The target was the lactose-specific IIa component of a PTS system from Erysipelotrichales.

Target sequence: MKQTKEECVITAAMNIILHAGNARNILRDAGKRIAEGQNMDAIAQQLEEARDSILLAHKAQTDILHEEAEGKHIEVTVLFSHAQDTLMTTQSELFFVETLYELEMNRRK

Starting nanobody (VHH), numbered sequentially along the chain: QLQLVETGGGLVKPGGSLRLSCVVSGFDVGLLDMAWVRQAPGKELEWVSSISGLFGITYYEDSVKGRFTISTDNAKNTLYLQMSSLKPEDTAVYYCARALGHGKYGKFVHWGQGTQVTVSS

A model of the two together, with the target as the first chain:
């Protein structure tokens, strides 16, 4: 059964939201654990997992953007716009939680 | 999966230059946080420089700032360290690494095999 072009964009948007949302949940828990003074090795593993989820979201985004660059028409939907916003804000959260990780590593020296 | 292969080390006189390369396989280098880390003979590992692929930001250890430049070439999936004004104290094995974090207190989670840089008269 073939997926339509519109179904591919919706699927990509849902994958972006899924993977970025998973990363955001991990990042919020990691930030909380840093503040609570928990084990930094376990937190580092969380940050790696969150980064991997963000990379999966980027792949879904890139696949759609690549098709548009090849001349295929891609309609921007409210859902896809929300997916992009979710990914970009989660990237900002990753940057700041990684900064908190570095600060806490320095404090515990 | 993720593979990091360093090249470009060698023997160079003080004041000279070298460019180290790290070919990345398995992931797009432009989406990773990457670092150069070095170990001088008998010394601990020392963070040298980092680049945040997602954010386009570079970071340098104070002693190399202004002399070393970290960069990526996404078309070749390669990380570089351009070293100039080399000093004997820059002598070390230089490693390419995937990083979590942006500076010397980050964690390095994947490593290359290293490449030897020797600065000697």

Every structure and binding effect described here was predicted by computation rather than measured.

The first mutant carried L100Y, in the binder's CDR3, and its predicted effect was to reduce target engagement relative to the starting design. Neither version could be placed reliably on the target, so no contacts were available to explain the difference. The starting design remained the best design so far.

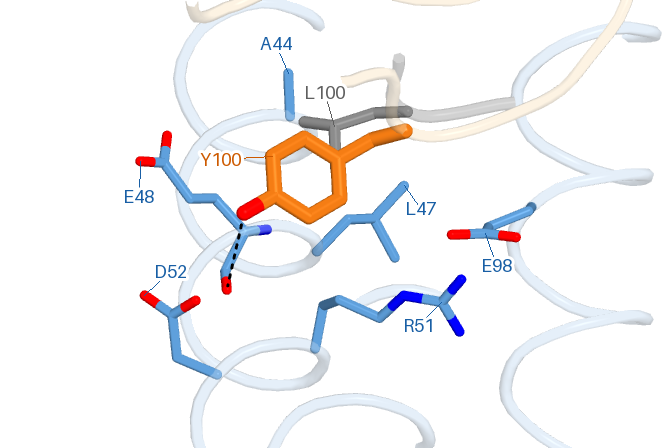
L100Y, with the old side chain in gray, the new one in orange, and target residues including Ala44, Leu47 and Glu48 in blue. In every panel, a dashed line is a polar contact in that particular model; a bond that most other predictions lack is treated as absent in the text.

When it came to L32N, in CDR1, modelled binding got worse. This change replaced a hydrophobic side chain with a polar amide, but the binder's position was again uncertain before and after, leaving the cause open. Leu32 was kept.

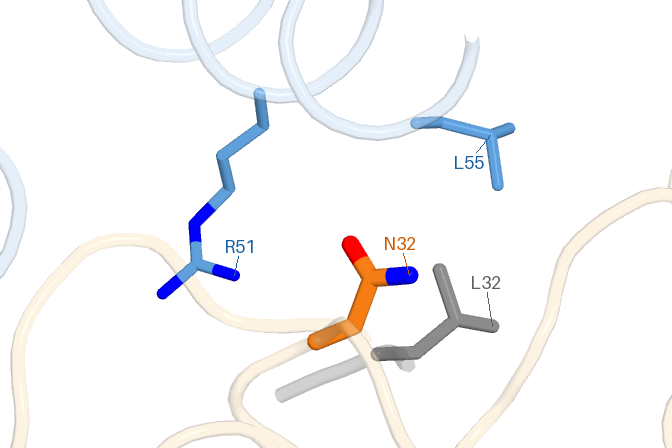
L32N, shown with target Arg51 and Leu55.

L54F, in CDR2, registered as a predicted affinity gain. The binder now took up a well-defined position, with Phe54 lying against target His58, Met88 and Gln91. An aromatic ring offers a broader, flatter surface than leucine, which probably let it cover this patch more fully. The change was carried forward.

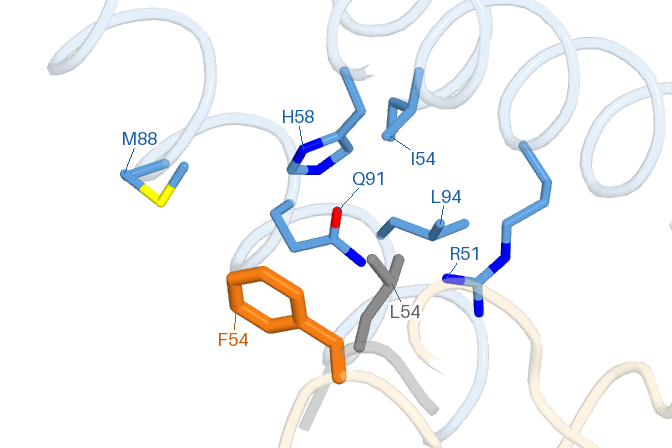
L54F, with target residues including His58, Met88 and Gln91.

F27M, in CDR1, amounted to a non-event for computed binding. Methionine rested against target Leu55 just as phenylalanine had, suggesting that this hydrophobic contact did not require a ring. A new hydrogen bond between the backbone of binder Gly106 and target Glu102 brought no evident benefit, and Phe27 stayed.

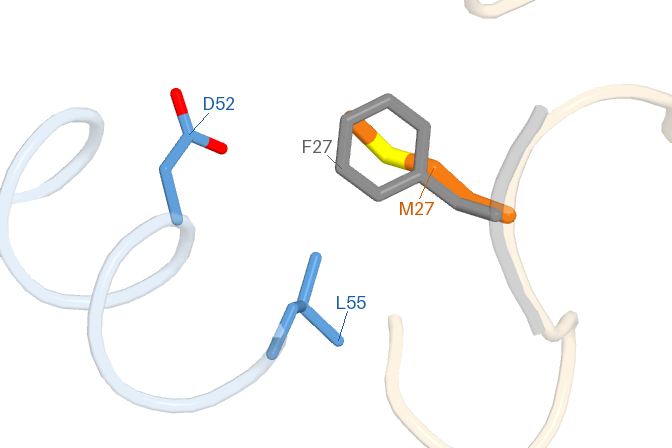
F27M beside target Asp52 and Leu55.

F27Y, compared with the best design so far, was predicted to preserve affinity. Tyrosine maintained the contact with target Leu55 and added a hydrogen bond to target Asp52. Such a bond may only repay the cost of separating both partners from water. The change was not adopted.

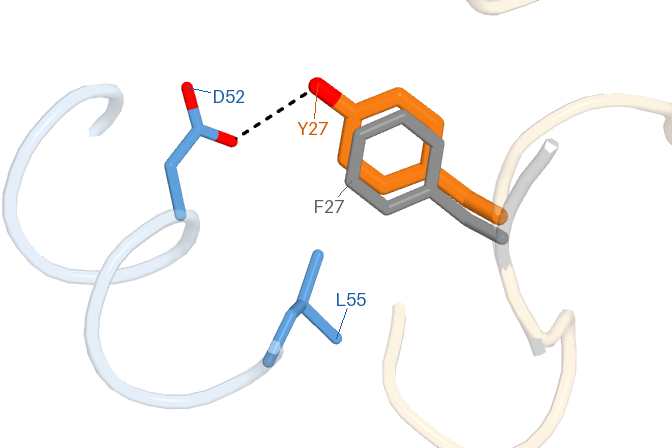
F27Y beside target Asp52 and Leu55.

Once F54I was introduced, the nanobody became a weaker binder in the prediction. Phe54 had touched target His58, Met88 and Gln91, whereas the isoleucine mutant had no dependable placement. As with the original leucine, a branched aliphatic side chain seemed a poor substitute for the ring, and Phe54 was retained.

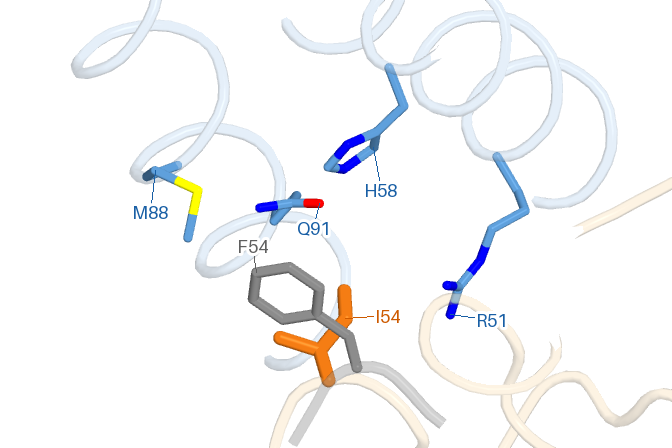
F54I, with target Arg51, His58, Met88 and Gln91.

The computed effect of Y105R, in CDR3, was a large reduction in target engagement. Tyr105 had lain against target Glu102, Asn106 and Lys109, hydrogen bonding to the latter two. With arginine, the complex was no longer well defined. Losing the ring and bringing a positive charge near target Lys109 could both have contributed. Tyr105 stayed.

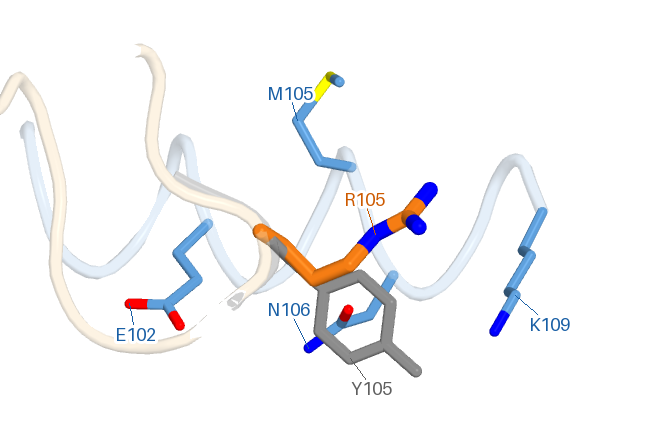
Y105R, with target Glu102, Met105, Asn106 and Lys109.

As for K107L, also in CDR3, predicted binding got much worse. Lys107 had formed a salt bridge with target Asp41 and leaned on target Tyr101, and the mutant could not be positioned with confidence. Leucine can supply hydrocarbon surface but cannot pair with a carboxylate, so the missing charge was the likely cause. The change was dropped.

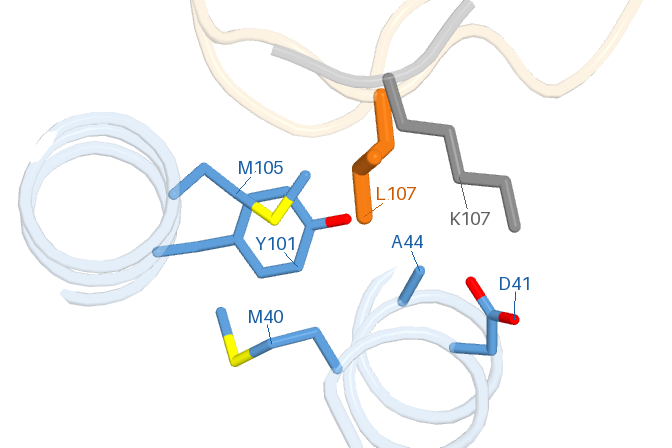
K107L laid onto the earlier design's pose, with target residues including Asp41 and Tyr101.

D33N, in CDR1, registered as a large predicted affinity gain. Asp33 had made a salt bridge with target Arg51, but it also sat close to the negative charge of target Glu98. Neutral asparagine hydrogen bonded to both. Elsewhere, binder Leu100 gained contact with target Glu48, and a close approach between the positive charges of binder Arg98 and target Arg51 disappeared. Relief of repulsion plausibly outweighed the lost salt bridge. D33N joined L54F in the best design so far.

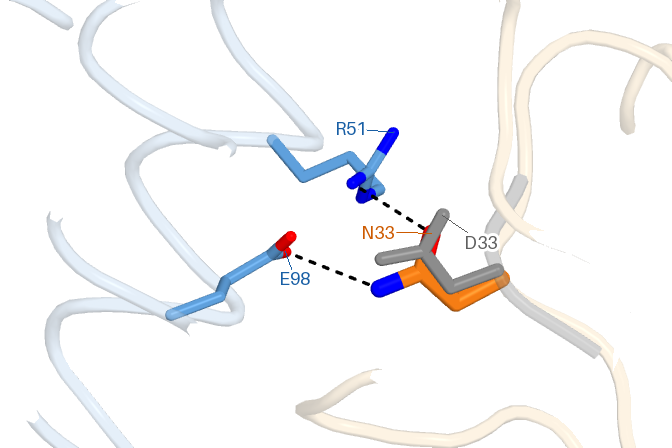
D33N, with target Arg51 and Glu98.

H102I, in CDR3, amounted to a heavy loss for modelled binding. His102 had nestled against target Phe95 and Glu98 and hydrogen bonded to Thr99 and the Phe95 backbone, while its own backbone bonded to target Glu102. The mutant had no reliable bound arrangement, perhaps because isoleucine offers neither a flat ring nor side-chain hydrogen bonds. His102 was kept.

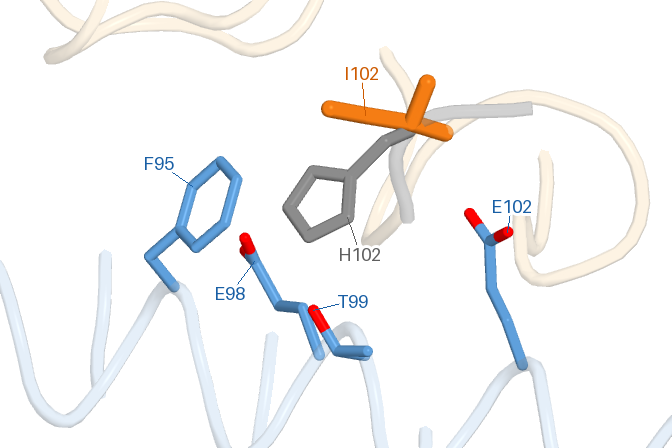
H102I laid onto the earlier design's pose, with target Phe95, Glu98, Thr99 and Glu102.

F54A, compared with the best design so far, was predicted to reduce affinity. Alanine still touched target Gln91 but no longer reached His58 or Met88. This supported the idea that the ring's value lay in spanning the whole patch, and phenylalanine stayed in place.

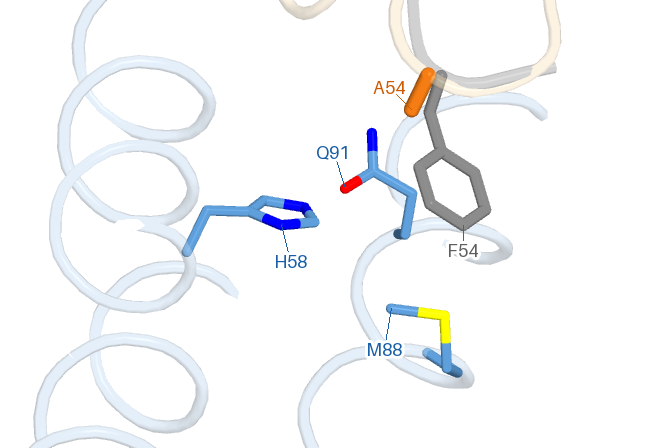
F54A, with target His58, Met88 and Gln91.

Once L100I was introduced, the nanobody was expected to bind more tightly. Leucine had contacted target Ala44 and Glu48, and isoleucine extended this to target Leu47 and Tyr101. Binder Arg98 also gained packing and a salt bridge with target Glu48, although binder Lys107 lost its contact with target Tyr101. Leucine and isoleucine are the same size, so the benefit probably came from shape, with branching nearer the backbone suiting this surface. The change was carried forward alongside L54F and D33N.

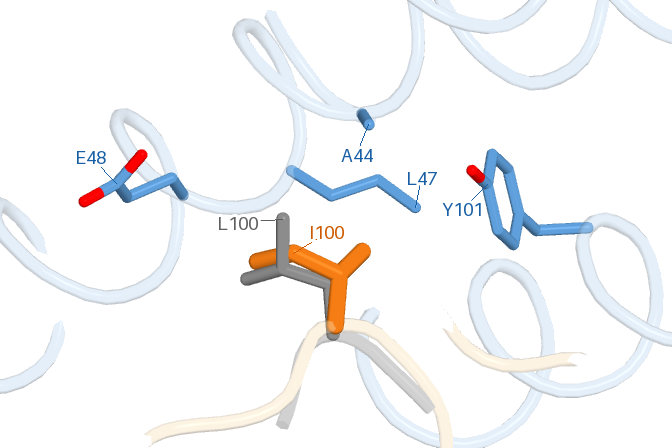
L100I among target Ala44, Leu47, Glu48 and Tyr101.

Y105F left computed target engagement comparable to that of the best design so far. Phenylalanine kept the contacts with target Glu102, Asn106 and Lys109, along with the backbone hydrogen bond to Glu102, but gave up the hydrogen bond to Asn106. Binder Lys107 meanwhile regained contact with target Tyr101. The ring therefore appeared to matter more than the hydroxyl. Tyr105 was retained.

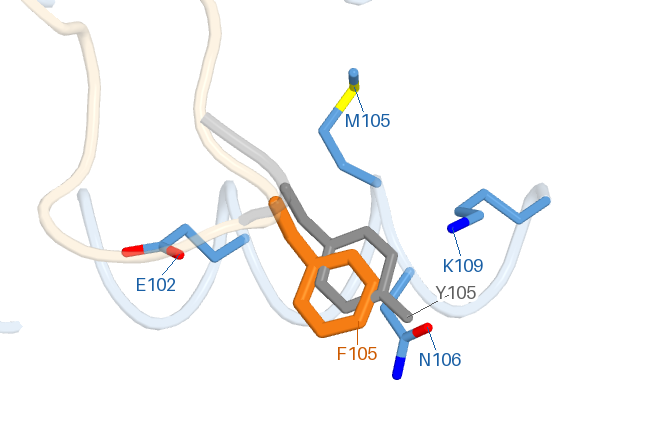
Y105F, with target Glu102, Met105, Asn106 and Lys109.

When it came to G101Y, in CDR3, modelled binding got far worse. Glycine had only grazed target Glu98 and Glu102, while the new ring pressed against both and against the target's own Tyr101. Binder His102 gained packing and a hydrogen bond with target Thr99, and the backbone of binder Lys104 bonded to target Glu102. However, target Glu48 lost its salt bridge with binder Arg98 and its packing with both Arg98 and Ile100. Accommodating the ring may have shifted the loop away from more valuable contacts. Gly101 stayed.

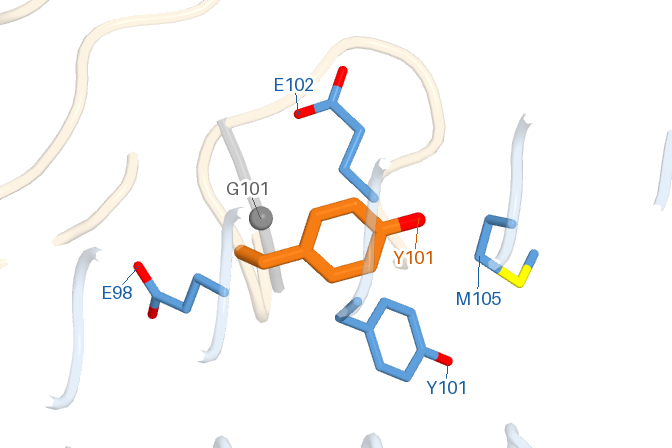
G101Y, with target Glu98, Tyr101, Glu102 and Met105.

G101N registered as a predicted affinity loss. Asparagine touched target Tyr101 and hydrogen bonded to target Glu102, and binder His102 and Lys104 made the same gains as in the tyrosine mutant. Binder Arg98 again lost its packing and salt bridge with target Glu48, and the His102 backbone lost its bond to target Glu102. Even a modest side chain thus seemed to disturb the loop, and glycine was kept.

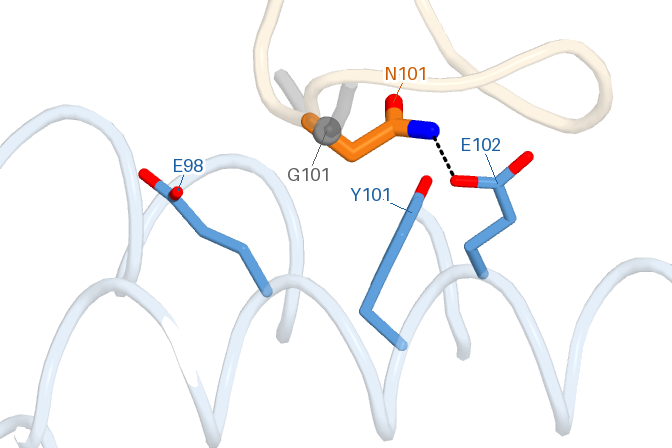
G101N, with target Glu98, Tyr101 and Glu102.

H102M amounted to a large loss for computed binding. Methionine preserved the backbone hydrogen bond to target Glu102, but not histidine's packing against target Phe95 and Glu98 or its bond to the Phe95 backbone. Together with the isoleucine result, this suggested that hydrophobic bulk could not replace the polar ring. The change was not adopted.

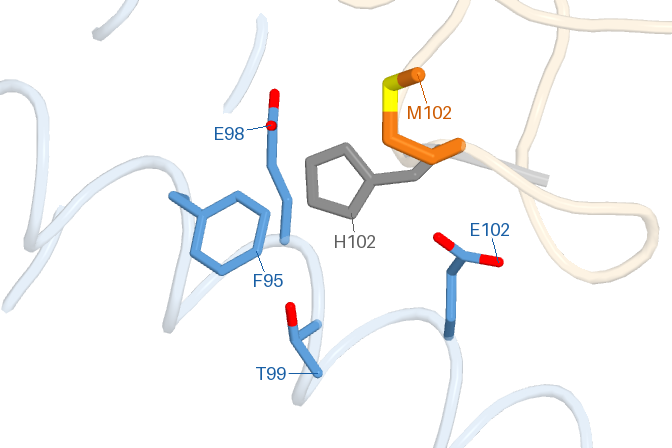
H102M, with target Phe95, Glu98, Thr99 and Glu102.

G103R, in CDR3, was predicted to preserve affinity relative to the best design so far. Both residues hydrogen bonded to target Glu102 through their backbone, and the arginine side chain found no partner, which probably explained the indifference. Binder Gly106 added a backbone bond to the same glutamate without clear benefit. Gly103 remained.

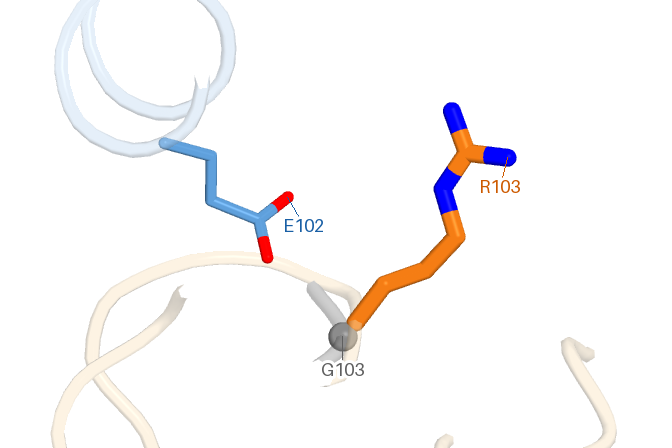
G103R beside target Glu102.

The best design overall combined D33N, L54F and L100I. It was predicted to bind far better than the starting design, and its interface was modelled with confidence.

Final sequence: QLQLVETGGGLVKPGGSLRLSCVVSGFDVGLLNMAWVRQAPGKELEWVSSISGFFGITYYEDSVKGRFTISTDNAKNTLYLQMSSLKPEDTAVYYCARAIGHGKYGKFVHWGQGTQVTVSS

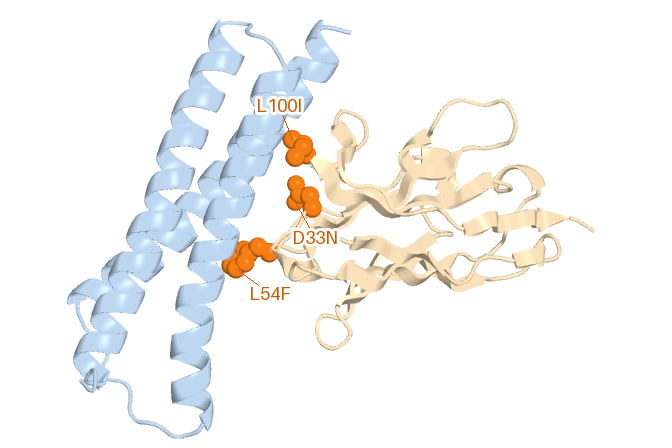
The whole final complex, with the target in pale blue, the binder in pale orange, and the side chains changed by D33N, L54F and L100I as orange spheres.

On this helical face of the target, the predictions favored hydrophobic side chains of the appropriate shape. Binder position 54 did best with an aromatic ring across target His58, Met88 and Gln91, and position 100 with isoleucine against target Ala44, Leu47, Glu48 and Tyr101. Position 105 accepted tyrosine or phenylalanine, and position 27 accepted either of these or methionine. Binder Leu31 also contacted target Leu55 and His58, and binder Phe55 and Ile57 covered target Phe95, though none of these was varied.

Among polar contacts, the predictions favored a neutral amide at position 33 between target Arg51 and Glu98, histidine at 102 against target Phe95 and Glu98, and lysine at 107 opposite target Asp41. They also appeared to favor a CDR3 shape that kept binder Arg98 paired with target Glu48 and the loop backbone bonded to target Glu102. Glycine was preferred at 101, while 103 tolerated arginine.

The changes to avoid, according to the predictions, were aliphatic residues at 54 or 102, an acid at 33, arginine at 105, leucine at 107 and added bulk at 101, even where that bulk made new contacts. Asparagine at 32 and tyrosine at 100 were also disfavored, although they were tried only in the starting design.